A phenylalanine on a strand of the target sits in the middle of this site, with a leucine- and isoleucine-rich helix beside it. The target is a bacterial Fe/B12 periplasmic-binding domain-containing protein, possibly just one domain of it, and the binder is a 93-residue minibinder. Every structure and outcome here is a computed prediction, and nothing comes from an assay.

Target sequence: MRICSFIPSATEIVYLLDQEDNLFGVTHECDFPYDAINKPNVVKSVFDNFENPTSEKINEIISERLKNGLGIYEIDEDVLKAANPDIIFTQQICEV

Starting binder: QERERFPEPLEREGDRLLVFEVLVMGRGGPRRRLIITASSLEDLLRILRRFFDALDAAEDRRALVISPTDLDELAPDEIEVVERDGVLYLRAA

Predicted starting complex, target first:
Amino acid sequence: MRICSFIPSATEIVYLLDQEDNLFGVTHECDFPYDAINKPNVVKSVFDNFENPTSEKINEIISERLKNGLGIYEIDEDVLKAANPDIIFTQQICEV
Amino acid sequence: QERERFPEPLEREGDRLLVFEVLVMGRGGPRRRLIITASSLEDLLRILRRFFDALDAAEDRRALVISPTDLDELAPDEIEVVERDGVLYLRAA
């Protein structure tokens, strides 16, 4: 069984359930337990799409993404595909 | 409103529900969507442990297609399962 976790709390729960050997993907925010930092990272920085950006270009990208309500991270599809998960943990925000 | 691909931290509050979305993957992408809710970490661990036991008890890769019947057979007194619009909602019994 192959697990990817997009949520730090779900990563902790995978370890609490003794399923960490089935964990093949986490995010950059998954730093607990410490072993989680050794798992493949299924997100990447949007700055990886730019070659040697200037400080001004970096600030422009950050400002534009903030205006659109976007973070600076996106799914690393190659890492996720290699992880080949059977199960993905995410979080749905309730709208009540 | 649709969420971005980046997760938010799970809050642990006495009055708040723990809510997880679990995607069960097939060859062509997500095959099944589960919403797991619990009022405590203990209940959440119980639901997820039984969920993993159900997956391990399945005969093949098609165990990734979870149904209410599959969960009821393995944990009839421990997990409530409701299917609504193709989504399975799980909570402690």
């Amino acid at each position: 069984m192959r697990i990817c976790s997009f949520i730090p709390s779900a990563t902790e729960i995978v370890y609490l359930l003794d399923q960490e050997d089935n964990l093949f993907g986490v995010t950059h925010e998954c730093d607990f337990p410490y072993d989680a930092i050794n798992k493949p990272n299924v997100v990447k920085s949007v700055f990886d799409n730019f070659e040697n950006p200037t400080s001004e270009k970096i600030n422009e990208i950050i400002s534009e993404r903030l205006k659109n309500g976007l973070g600076i991270y996106e799914i690393d599809e190659d890492v996720l595909k290699a992880a080949n998960p059977d199960i993905i943990f995410t979080q749905q925000i309730c709208e009540v | 409103q649709e969420r971005e691909r980046f997760p938010e931290p799970l809050e642990r509050e006495g009055d708040r529900l723990l809510v997880f979305e679990v995607l069960v993957m097939g060859r062509g992408g997500p095959r099944r969507r589960l919403i797991i809710t619990a009022s405590s970490l203990e209940d959440l661990l119980r639901i997820l442990r039984r969920f993993f036991d159900a997956l391990d008890a399945a005969e093949d890769r098609r165990a990734l297609v979870i149904s209410p019947t599959d969960l009821d057979e393995l944990a009839p007194d421990e997990i409530e399962v409701v299917e609504r619009d193709g989504v399975l909602y799980l909570r402690a019994a």

In the starting model, binder residues 21 to 25 pair with the target's backbone at Thr90, Ile88 and Asp86. The binder's first helix lies across the target's Phe89, Ile87, Ile13 and Leu17. Each design is made from, and compared with, the best sequence so far, called the parent sequence. All replacements are in the binder.

## Design 1: positions 10, 23, 52 and 64

The variant with leucine 10 to phenylalanine, leucine 23 to alanine, phenylalanine 52 to tyrosine and leucine 64 to isoleucine shows far poorer predicted binding. It has no reliable placement on the target. The parent's Phe52 fills a largely hydrophobic patch around target Ile3, Leu17, Ile87 and Phe89, where a hydroxyl may be unwelcome, but the replacements cannot be judged separately.

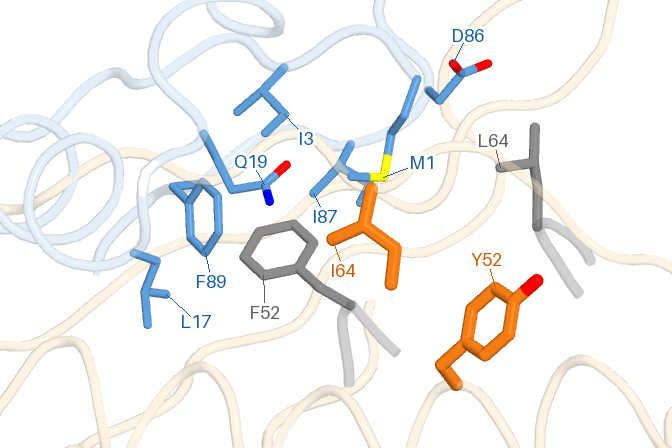
Phenylalanine 52 to tyrosine and leucine 64 to isoleucine, laid onto the earlier pose near target Ile3, Ile87 and Phe89, with old side chains gray, new ones orange and target residues blue. Dashes in these pictures mark polar contacts in a single prediction; the text counts only contacts that most of the models share.

## Design 2: position 3

In simulations of the complex, the arginine 3 to methionine variant is predicted to bind about as favorably as the parent sequence, which stays. The pose shifts, but neither side chain at this loop position holds a steady target contact, which probably explains the indifference.

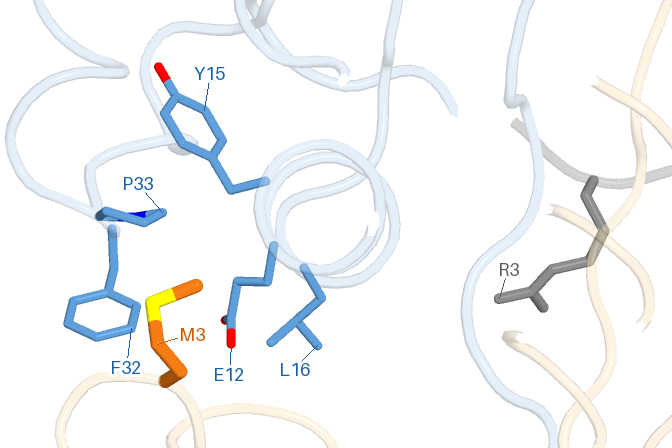
Arginine 3 to methionine near target Glu12, Leu16 and Phe32, with the old binder laid onto the new pose.

## Design 3: position 55

With leucine 55 to valine, the binder is predicted to grip the target better, and this becomes the parent sequence. Both side chains pack against target Met1 and Ile87 from the binder's helix. The pose shifts, and binder Leu48 loses target Leu17. A smaller hydrophobic group may let the helix settle more comfortably, though the contacts alone do not explain the gain.

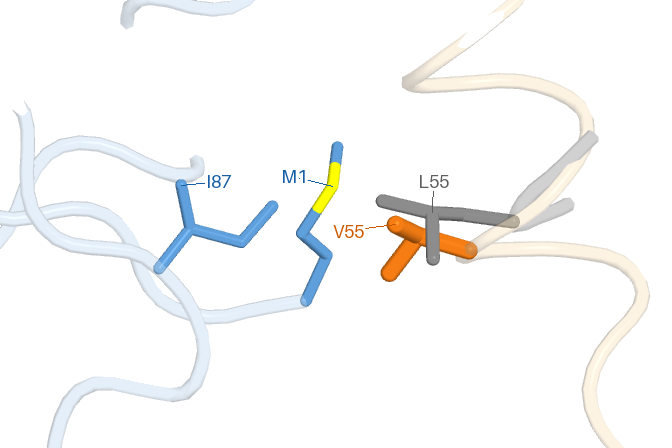
Leucine 55 to valine beside target Met1 and Ile87.

## Design 4: position 25

The methionine 25 to leucine variant shows poorer predicted binding. Leucine keeps this strand position's backbone hydrogen bond to target Asp86 and its packing on Pro85, Asp86 and Ile88, so no lost contact there accounts for the result. The pose does shift, and flexible, unbranched methionine may simply fit this surface better.

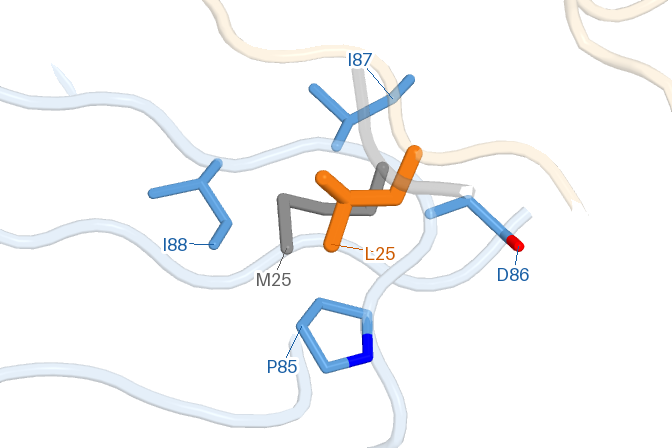
Methionine 25 to leucine against target Pro85, Asp86 and Ile88.

## Design 5: positions 5, 21, 23 and 33

In simulations, the variant with arginine 5 to lysine, glutamate 21 to aspartate, leucine 23 to tyrosine and arginine 33 to histidine is predicted to bind less favorably than the parent sequence. Both replacements on the pairing strand keep their backbone bonds, and Asp21 adds packing on target Gln91 and a hydrogen bond to Gln92. Positions 5 and 33 stay off the target. The pose shifts, but the contacts leave the decline unexplained.

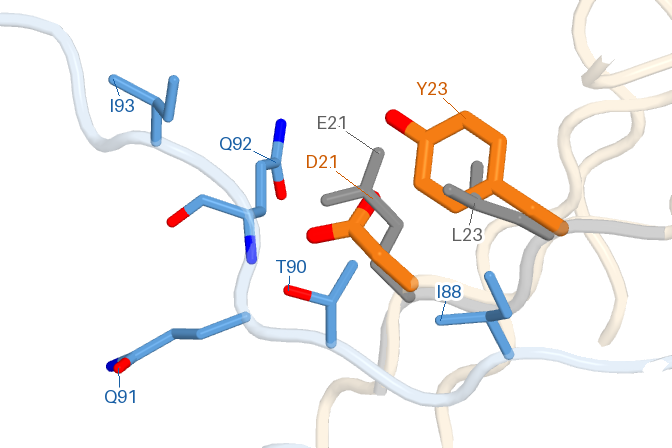
Glutamate 21 to aspartate and leucine 23 to tyrosine along target Ile88, Thr90 and Gln92.

## Design 6: positions 4, 5, 45 and 48

With glutamate 4 to glutamine, arginine 5 to glutamate, leucine 45 to phenylalanine and leucine 48 to glutamate, the binder is predicted to grip worse. The loop replacements make no steady contact. On the helix, Phe45 loses target Ile13, while Glu48 trades target Phe89 for Ile13. A carboxylate among these oily side chains is a plausible cause, since burying a charge is costly, though it is not tested alone.

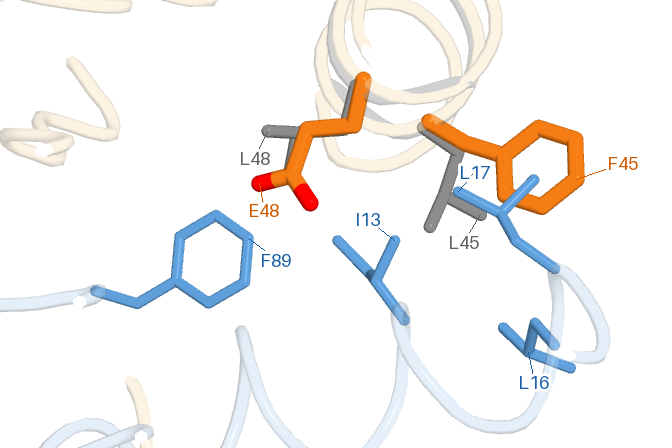
Leucine 45 to phenylalanine and leucine 48 to glutamate near target Ile13, Leu17 and Phe89, with the old binder laid onto the new pose.

## Design 7: position 21

The glutamate 21 to alanine variant shows poorer predicted binding. The backbone hydrogen bond to target Thr90 survives, but packing on Thr90 and Gln92 disappears. This suggests that the side chain adds something beyond strand pairing, and that a methyl group is too short to supply it.

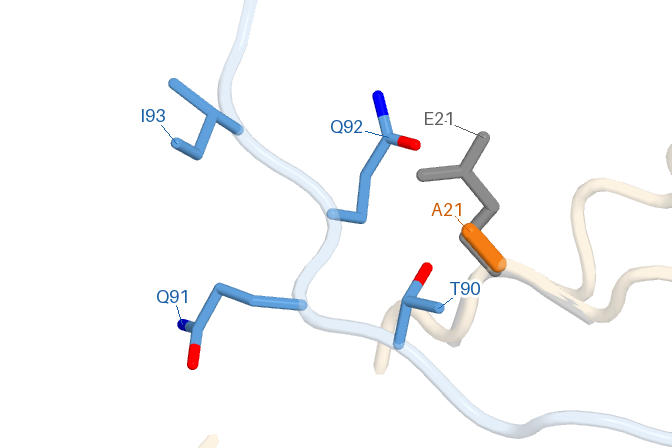
Glutamate 21 to alanine beside target Thr90 and Gln92.

## Design 8: position 6

In the modelled complex, the phenylalanine 6 to histidine variant binds about as favorably as the parent sequence and is not kept. Neither ring makes steady contact from this loop, so the added polarity apparently has nothing on the target to engage.

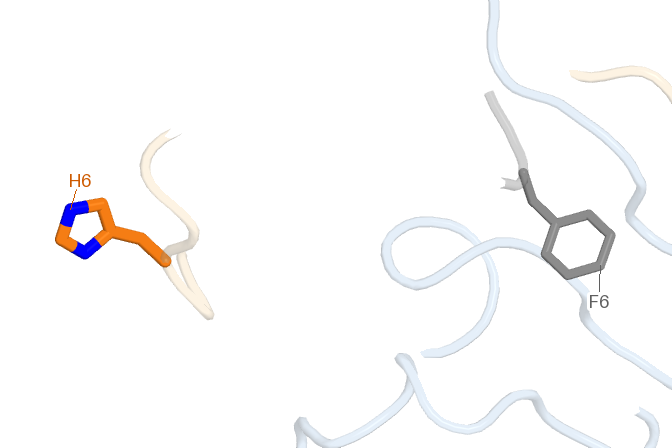
Phenylalanine 6 to histidine, with the old binder laid onto the new pose and no target residue near enough to draw.

## Design 9: position 20

With phenylalanine 20 to asparagine, the binder is predicted to grip worse. The ring reaches from the binder's strand to target Ala10, Ile13 and Phe89, whereas the small, polar asparagine only grazes Thr90. In the shifted pose, binder Arg61 gains a salt bridge to target Asp86, which seemingly cannot repay the lost hydrophobic packing.

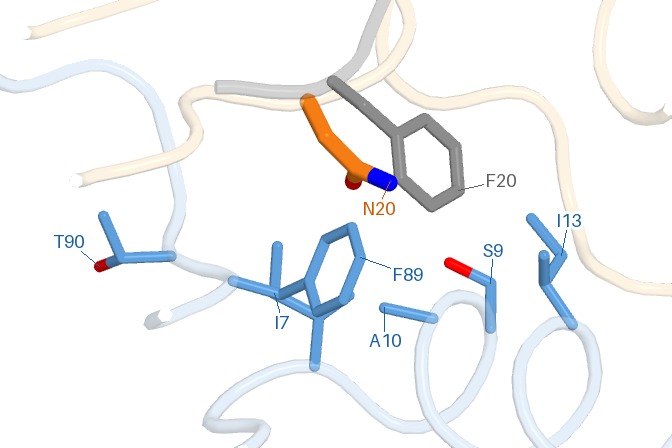
Phenylalanine 20 to asparagine near target Ala10, Ile13, Phe89 and Thr90.

## Design 10: positions 21, 41, 44 and 51

The variant with glutamate 21 to leucine, leucine 41 to isoleucine, leucine 44 to alanine and phenylalanine 51 to asparagine shows far poorer predicted binding. No trustworthy pose emerges. In the parent, Leu44 covers target Ile13 and Phe51 covers target Ile87, so shrinking both may strip too much from the helix's hydrophobic face.

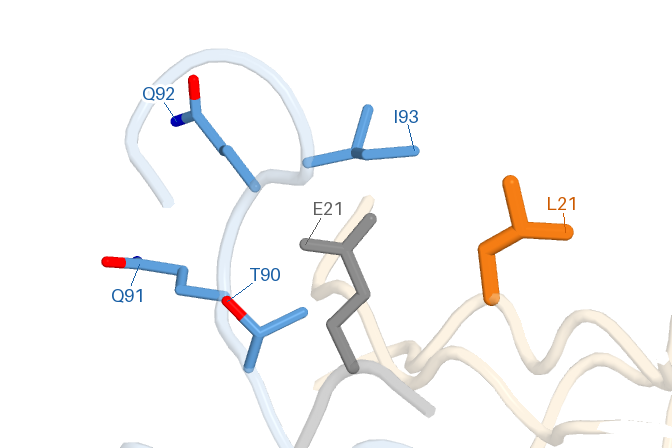
Glutamate 21 to leucine near target Thr90 and Gln92, with the variant laid onto the earlier pose.

## Design 11: positions 6, 20, 33 and 52

In simulations, the variant with phenylalanine 6 to tyrosine, phenylalanine 20 to tryptophan, arginine 33 to methionine and phenylalanine 52 to tryptophan is predicted to bind far less favorably than the parent sequence. Its placement is too uncertain to read contacts from. The parent's Phe20 and Phe52 both pack on target Phe89, and two larger rings may overcrowd that region.

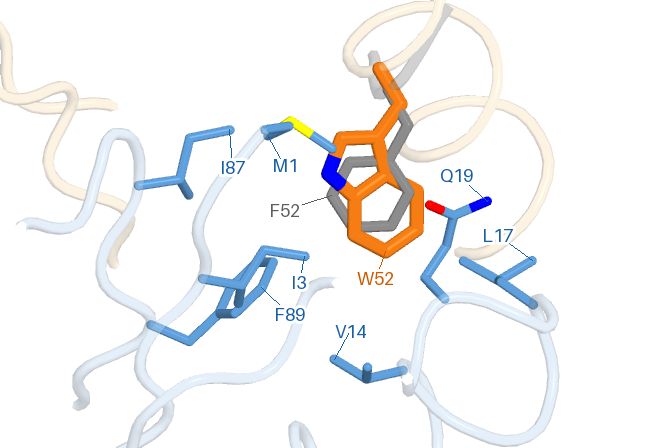
Phenylalanine 52 to tryptophan among target Ile3, Leu17, Ile87 and Phe89.

## Design 12: positions 4, 6, 7 and 10

With glutamate 4 to tyrosine, phenylalanine 6 to histidine, proline 7 to isoleucine and leucine 10 to asparagine, the binder is predicted to grip better. All four pass into the parent sequence.

The N-terminal loop, previously without steady contact at these positions, now lies along the target's helix. Tyr4 packs on target Leu16, and Ile7 on target Ser9, Glu12 and Ile13. His6 hydrogen-bonds to target Asp31, and the backbones of binder Arg5 and His6 bond to target Glu12. Asn10 stays off the interface. Histidine alone made no difference in design 8, so any benefit from it seems to need the accompanying changes. Removing proline, which restricts the backbone, may help the loop lie down.

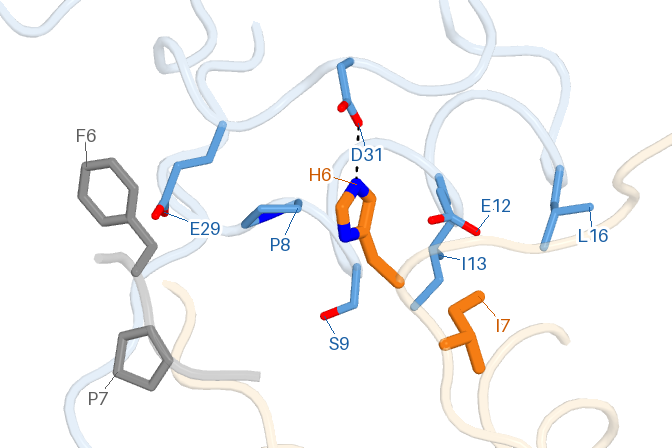
Phenylalanine 6 to histidine and proline 7 to isoleucine near target Ser9, Glu12, Ile13 and Asp31, with the old binder laid onto the new pose.

## Design 13: positions 16, 21, 25 and 68

The variant with arginine 16 to glycine, glutamate 21 to proline, methionine 25 to leucine and proline 68 to alanine shows poorer predicted binding. Proline has no amide hydrogen to donate, and the backbone bond to target Thr90 is lost. Gly16 gives up target Val96, while position 68 remains off the interface. Broken strand pairing is a likely contributor, but Leu25 was already unfavorable alone.

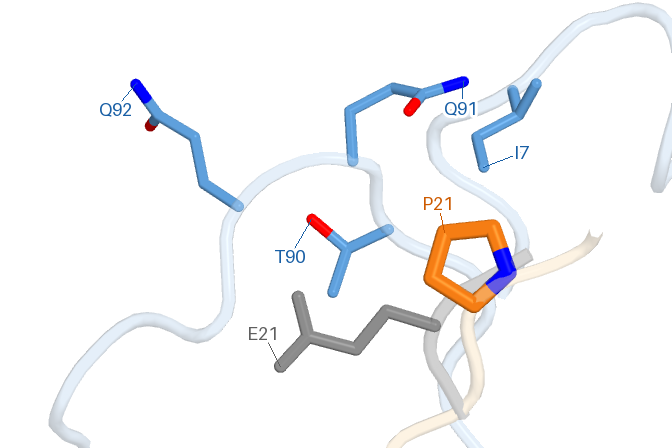
Glutamate 21 to proline near target Ile7, Thr90 and Gln91.

## Design 14: positions 5, 16, 52 and 61

In simulations, the variant with arginine 5 to methionine, arginine 16 to glutamine, phenylalanine 52 to leucine and arginine 61 to serine is predicted to bind less favorably than the parent sequence. Leu52 reaches only target Met1, abandoning Ile3, Leu17, Gln19, Ile87 and Phe89. Met5 loses target Glu12, Asp31 and Phe32, and Gln16 loses target Val96. Ser61 hydrogen-bonds to target Asp86. The emptied patch and the loosened loop could each be responsible.

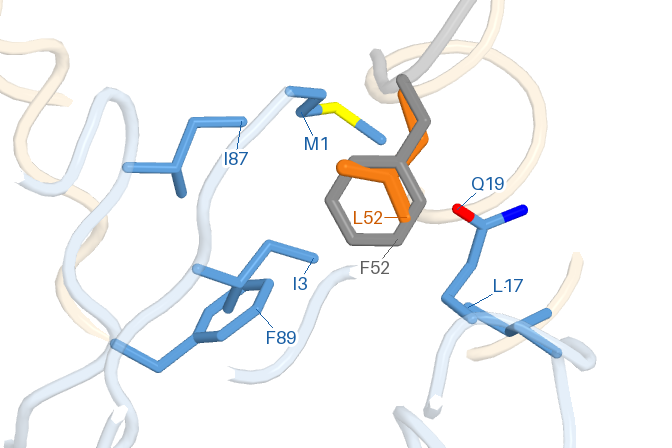
Phenylalanine 52 to leucine near target Met1, Ile3, Leu17 and Phe89.

## Design 15: positions 16, 19, 21 and 48

With arginine 16 to glycine, valine 19 to glutamate, glutamate 21 to leucine and leucine 48 to phenylalanine, the binder is predicted to grip about the same, and the parent sequence stays. Leu21 keeps both the backbone bond and the packing at target Thr90, suggesting that charge is not essential there. Phe48 still covers target Phe89, trading Leu17 for Ile13. Gly16 loses target Val96, and Glu19 only brushes target Gln92. Gains and losses may cancel.

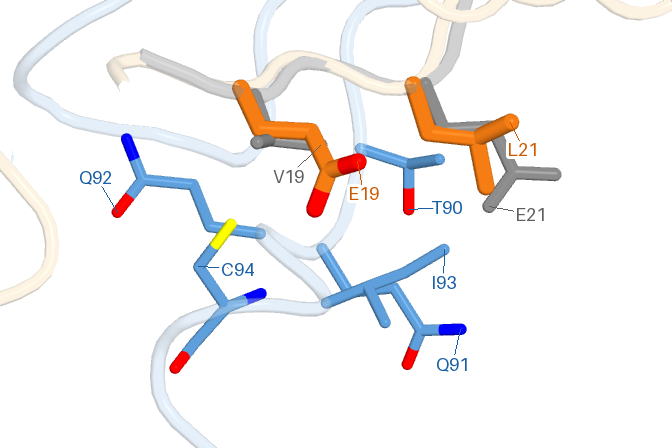
Glutamate 21 to leucine and valine 19 to glutamate near target Thr90, Gln92 and Cys94.

## Design 16: positions 21, 49, 51 and 52

The variant with glutamate 21 to asparagine, arginine 49 to valine, phenylalanine 51 to leucine and phenylalanine 52 to threonine shows far poorer predicted binding. Asn21 keeps the strand paired, but the helix loses much of its hold. Val49 scarcely reaches target Leu17, Leu51 leaves target Ile87, and Thr52 retains only target Met1. The smaller side chains probably leave the hydrophobic patch underfilled.

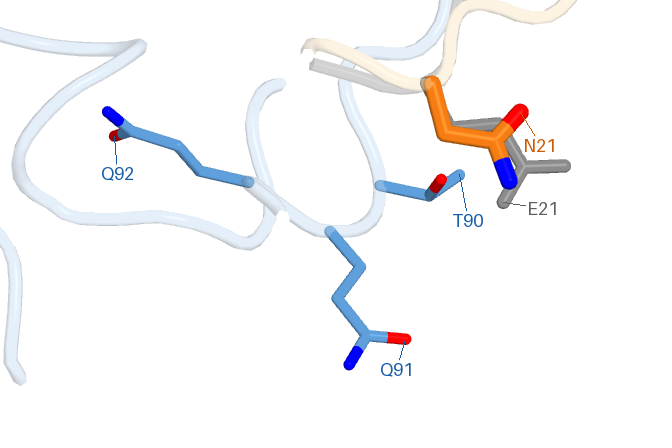
Glutamate 21 to asparagine beside target Thr90, Gln91 and Gln92.

## Design 17: position 59

In the modelled complex, the glutamate 59 to lysine variant binds about as favorably as the parent sequence and is not kept. The glutamate has no steady contact, while lysine forms a salt bridge from the helix to target Asp86. However, binder Arg61 loses target Met1 and Asp86, so one basic residue may simply be standing in for another.

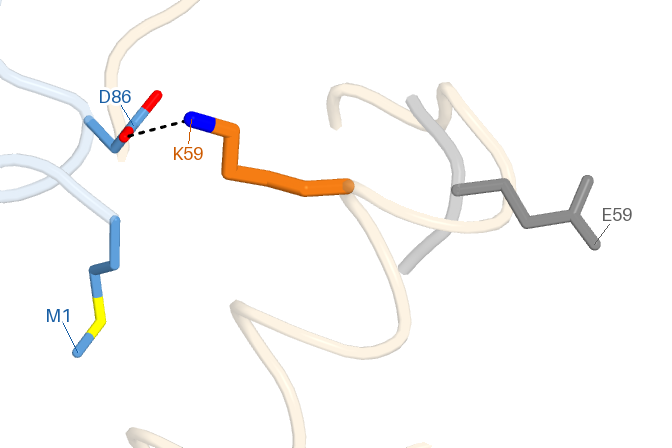
Glutamate 59 to lysine near target Met1 and Asp86.

## Design 18: positions 2, 12, 56 and 59

With glutamate 2 to arginine, arginine 12 to leucine, aspartate 56 to arginine and glutamate 59 to lysine, the binder is predicted to grip better, and this becomes the parent sequence. Where Asp56 only grazes target Met1, the longer Arg56 packs on it and hydrogen-bonds to target Gln19. Lys59 again pairs with target Asp86. Arg2 gives up target Phe32 and Leu12 makes no steady contact, while binder Arg3 gains target Leu16. Since Lys59 alone was neutral, Arg56 is an appealing explanation, but no design isolates it.

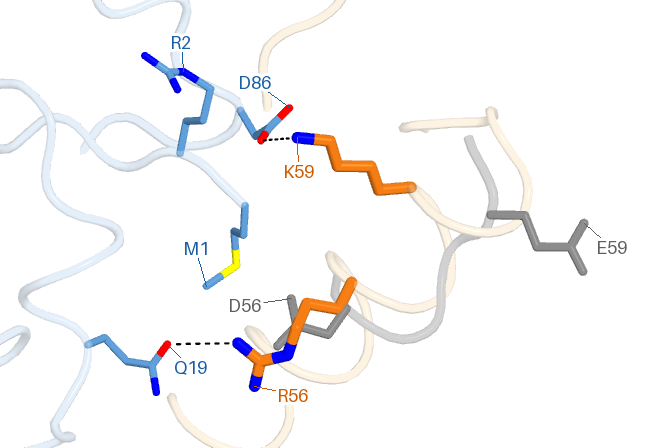
Aspartate 56 to arginine and glutamate 59 to lysine near target Met1, Gln19 and Asp86.

## Design 19: position 55

The valine 55 to glutamine variant shows poorer predicted binding. Glutamine still touches target Met1 but loses Ile87, and neighboring binder Arg56 comes off Met1. Taken with the earlier step from leucine to valine, this suggests that the spot suits a compact hydrophobic side chain.

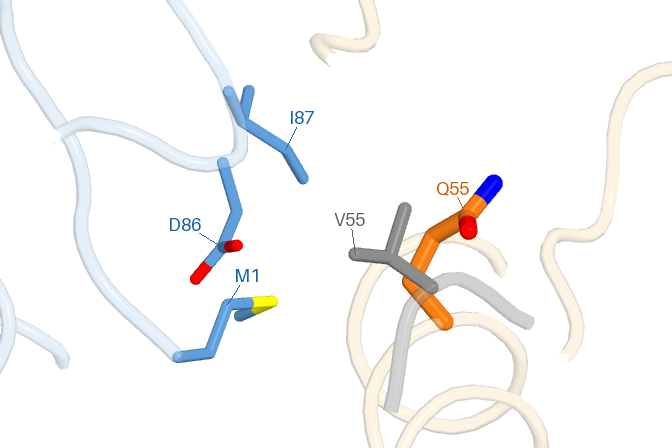
Valine 55 to glutamine near target Met1 and Ile87.

## What the predictions favor

The best overall is design 18, which carries the replacements from designs 3, 12 and 18. It has a confidently modelled interface and is predicted to bind far better than the start.

Final binder: QRRYRHIEPNELEGDRLLVFEVLVMGRGGPRRRLIITASSLEDLLRILRRFFDAVRAAKDRRALVISPTDLDELAPDEIEVVERDGVLYLRAA

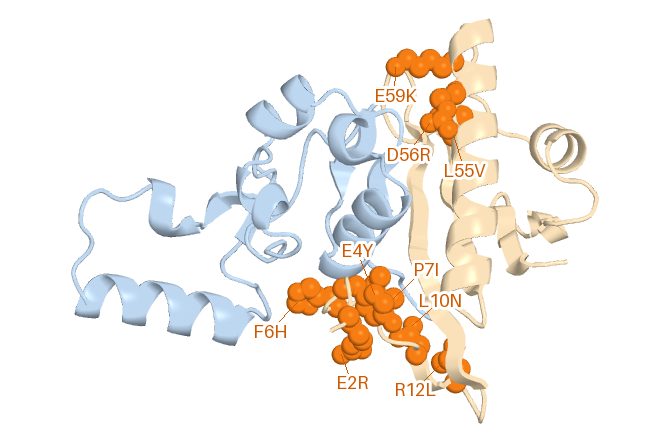
The whole final complex, with the target pale blue, the binder pale orange and side chains that differ from the start as orange spheres.

The predictions favor a binder strand that pairs with target Asp86, Ile88 and Thr90. Along it, they prefer phenylalanine at 20 to cover target Ala10 and Ile13, a side chain at 21 long enough to pack on target Thr90, and methionine over leucine at 25.

On the binder's helix, they favor hydrophobic residues at 44, 45, 48 and 51 against target Ile13, Leu16, Leu17, Ile87 and Phe89, with phenylalanine at 52 and compact valine at 55. At the edges, the best model uses Arg56 and Lys59 to reach target Gln19 and Asp86, and a loop bearing Tyr4, His6 and Ile7 to engage target Glu12, Leu16 and Asp31. Those edge residues are supported only as groups.

The clearest things to avoid are asparagine at 20, alanine at 21, leucine at 25 and glutamine at 55, each predicted to weaken binding alone. Proline at 21, a charge at 48 and any replacement of Phe52 also look risky, though they appear only alongside other changes.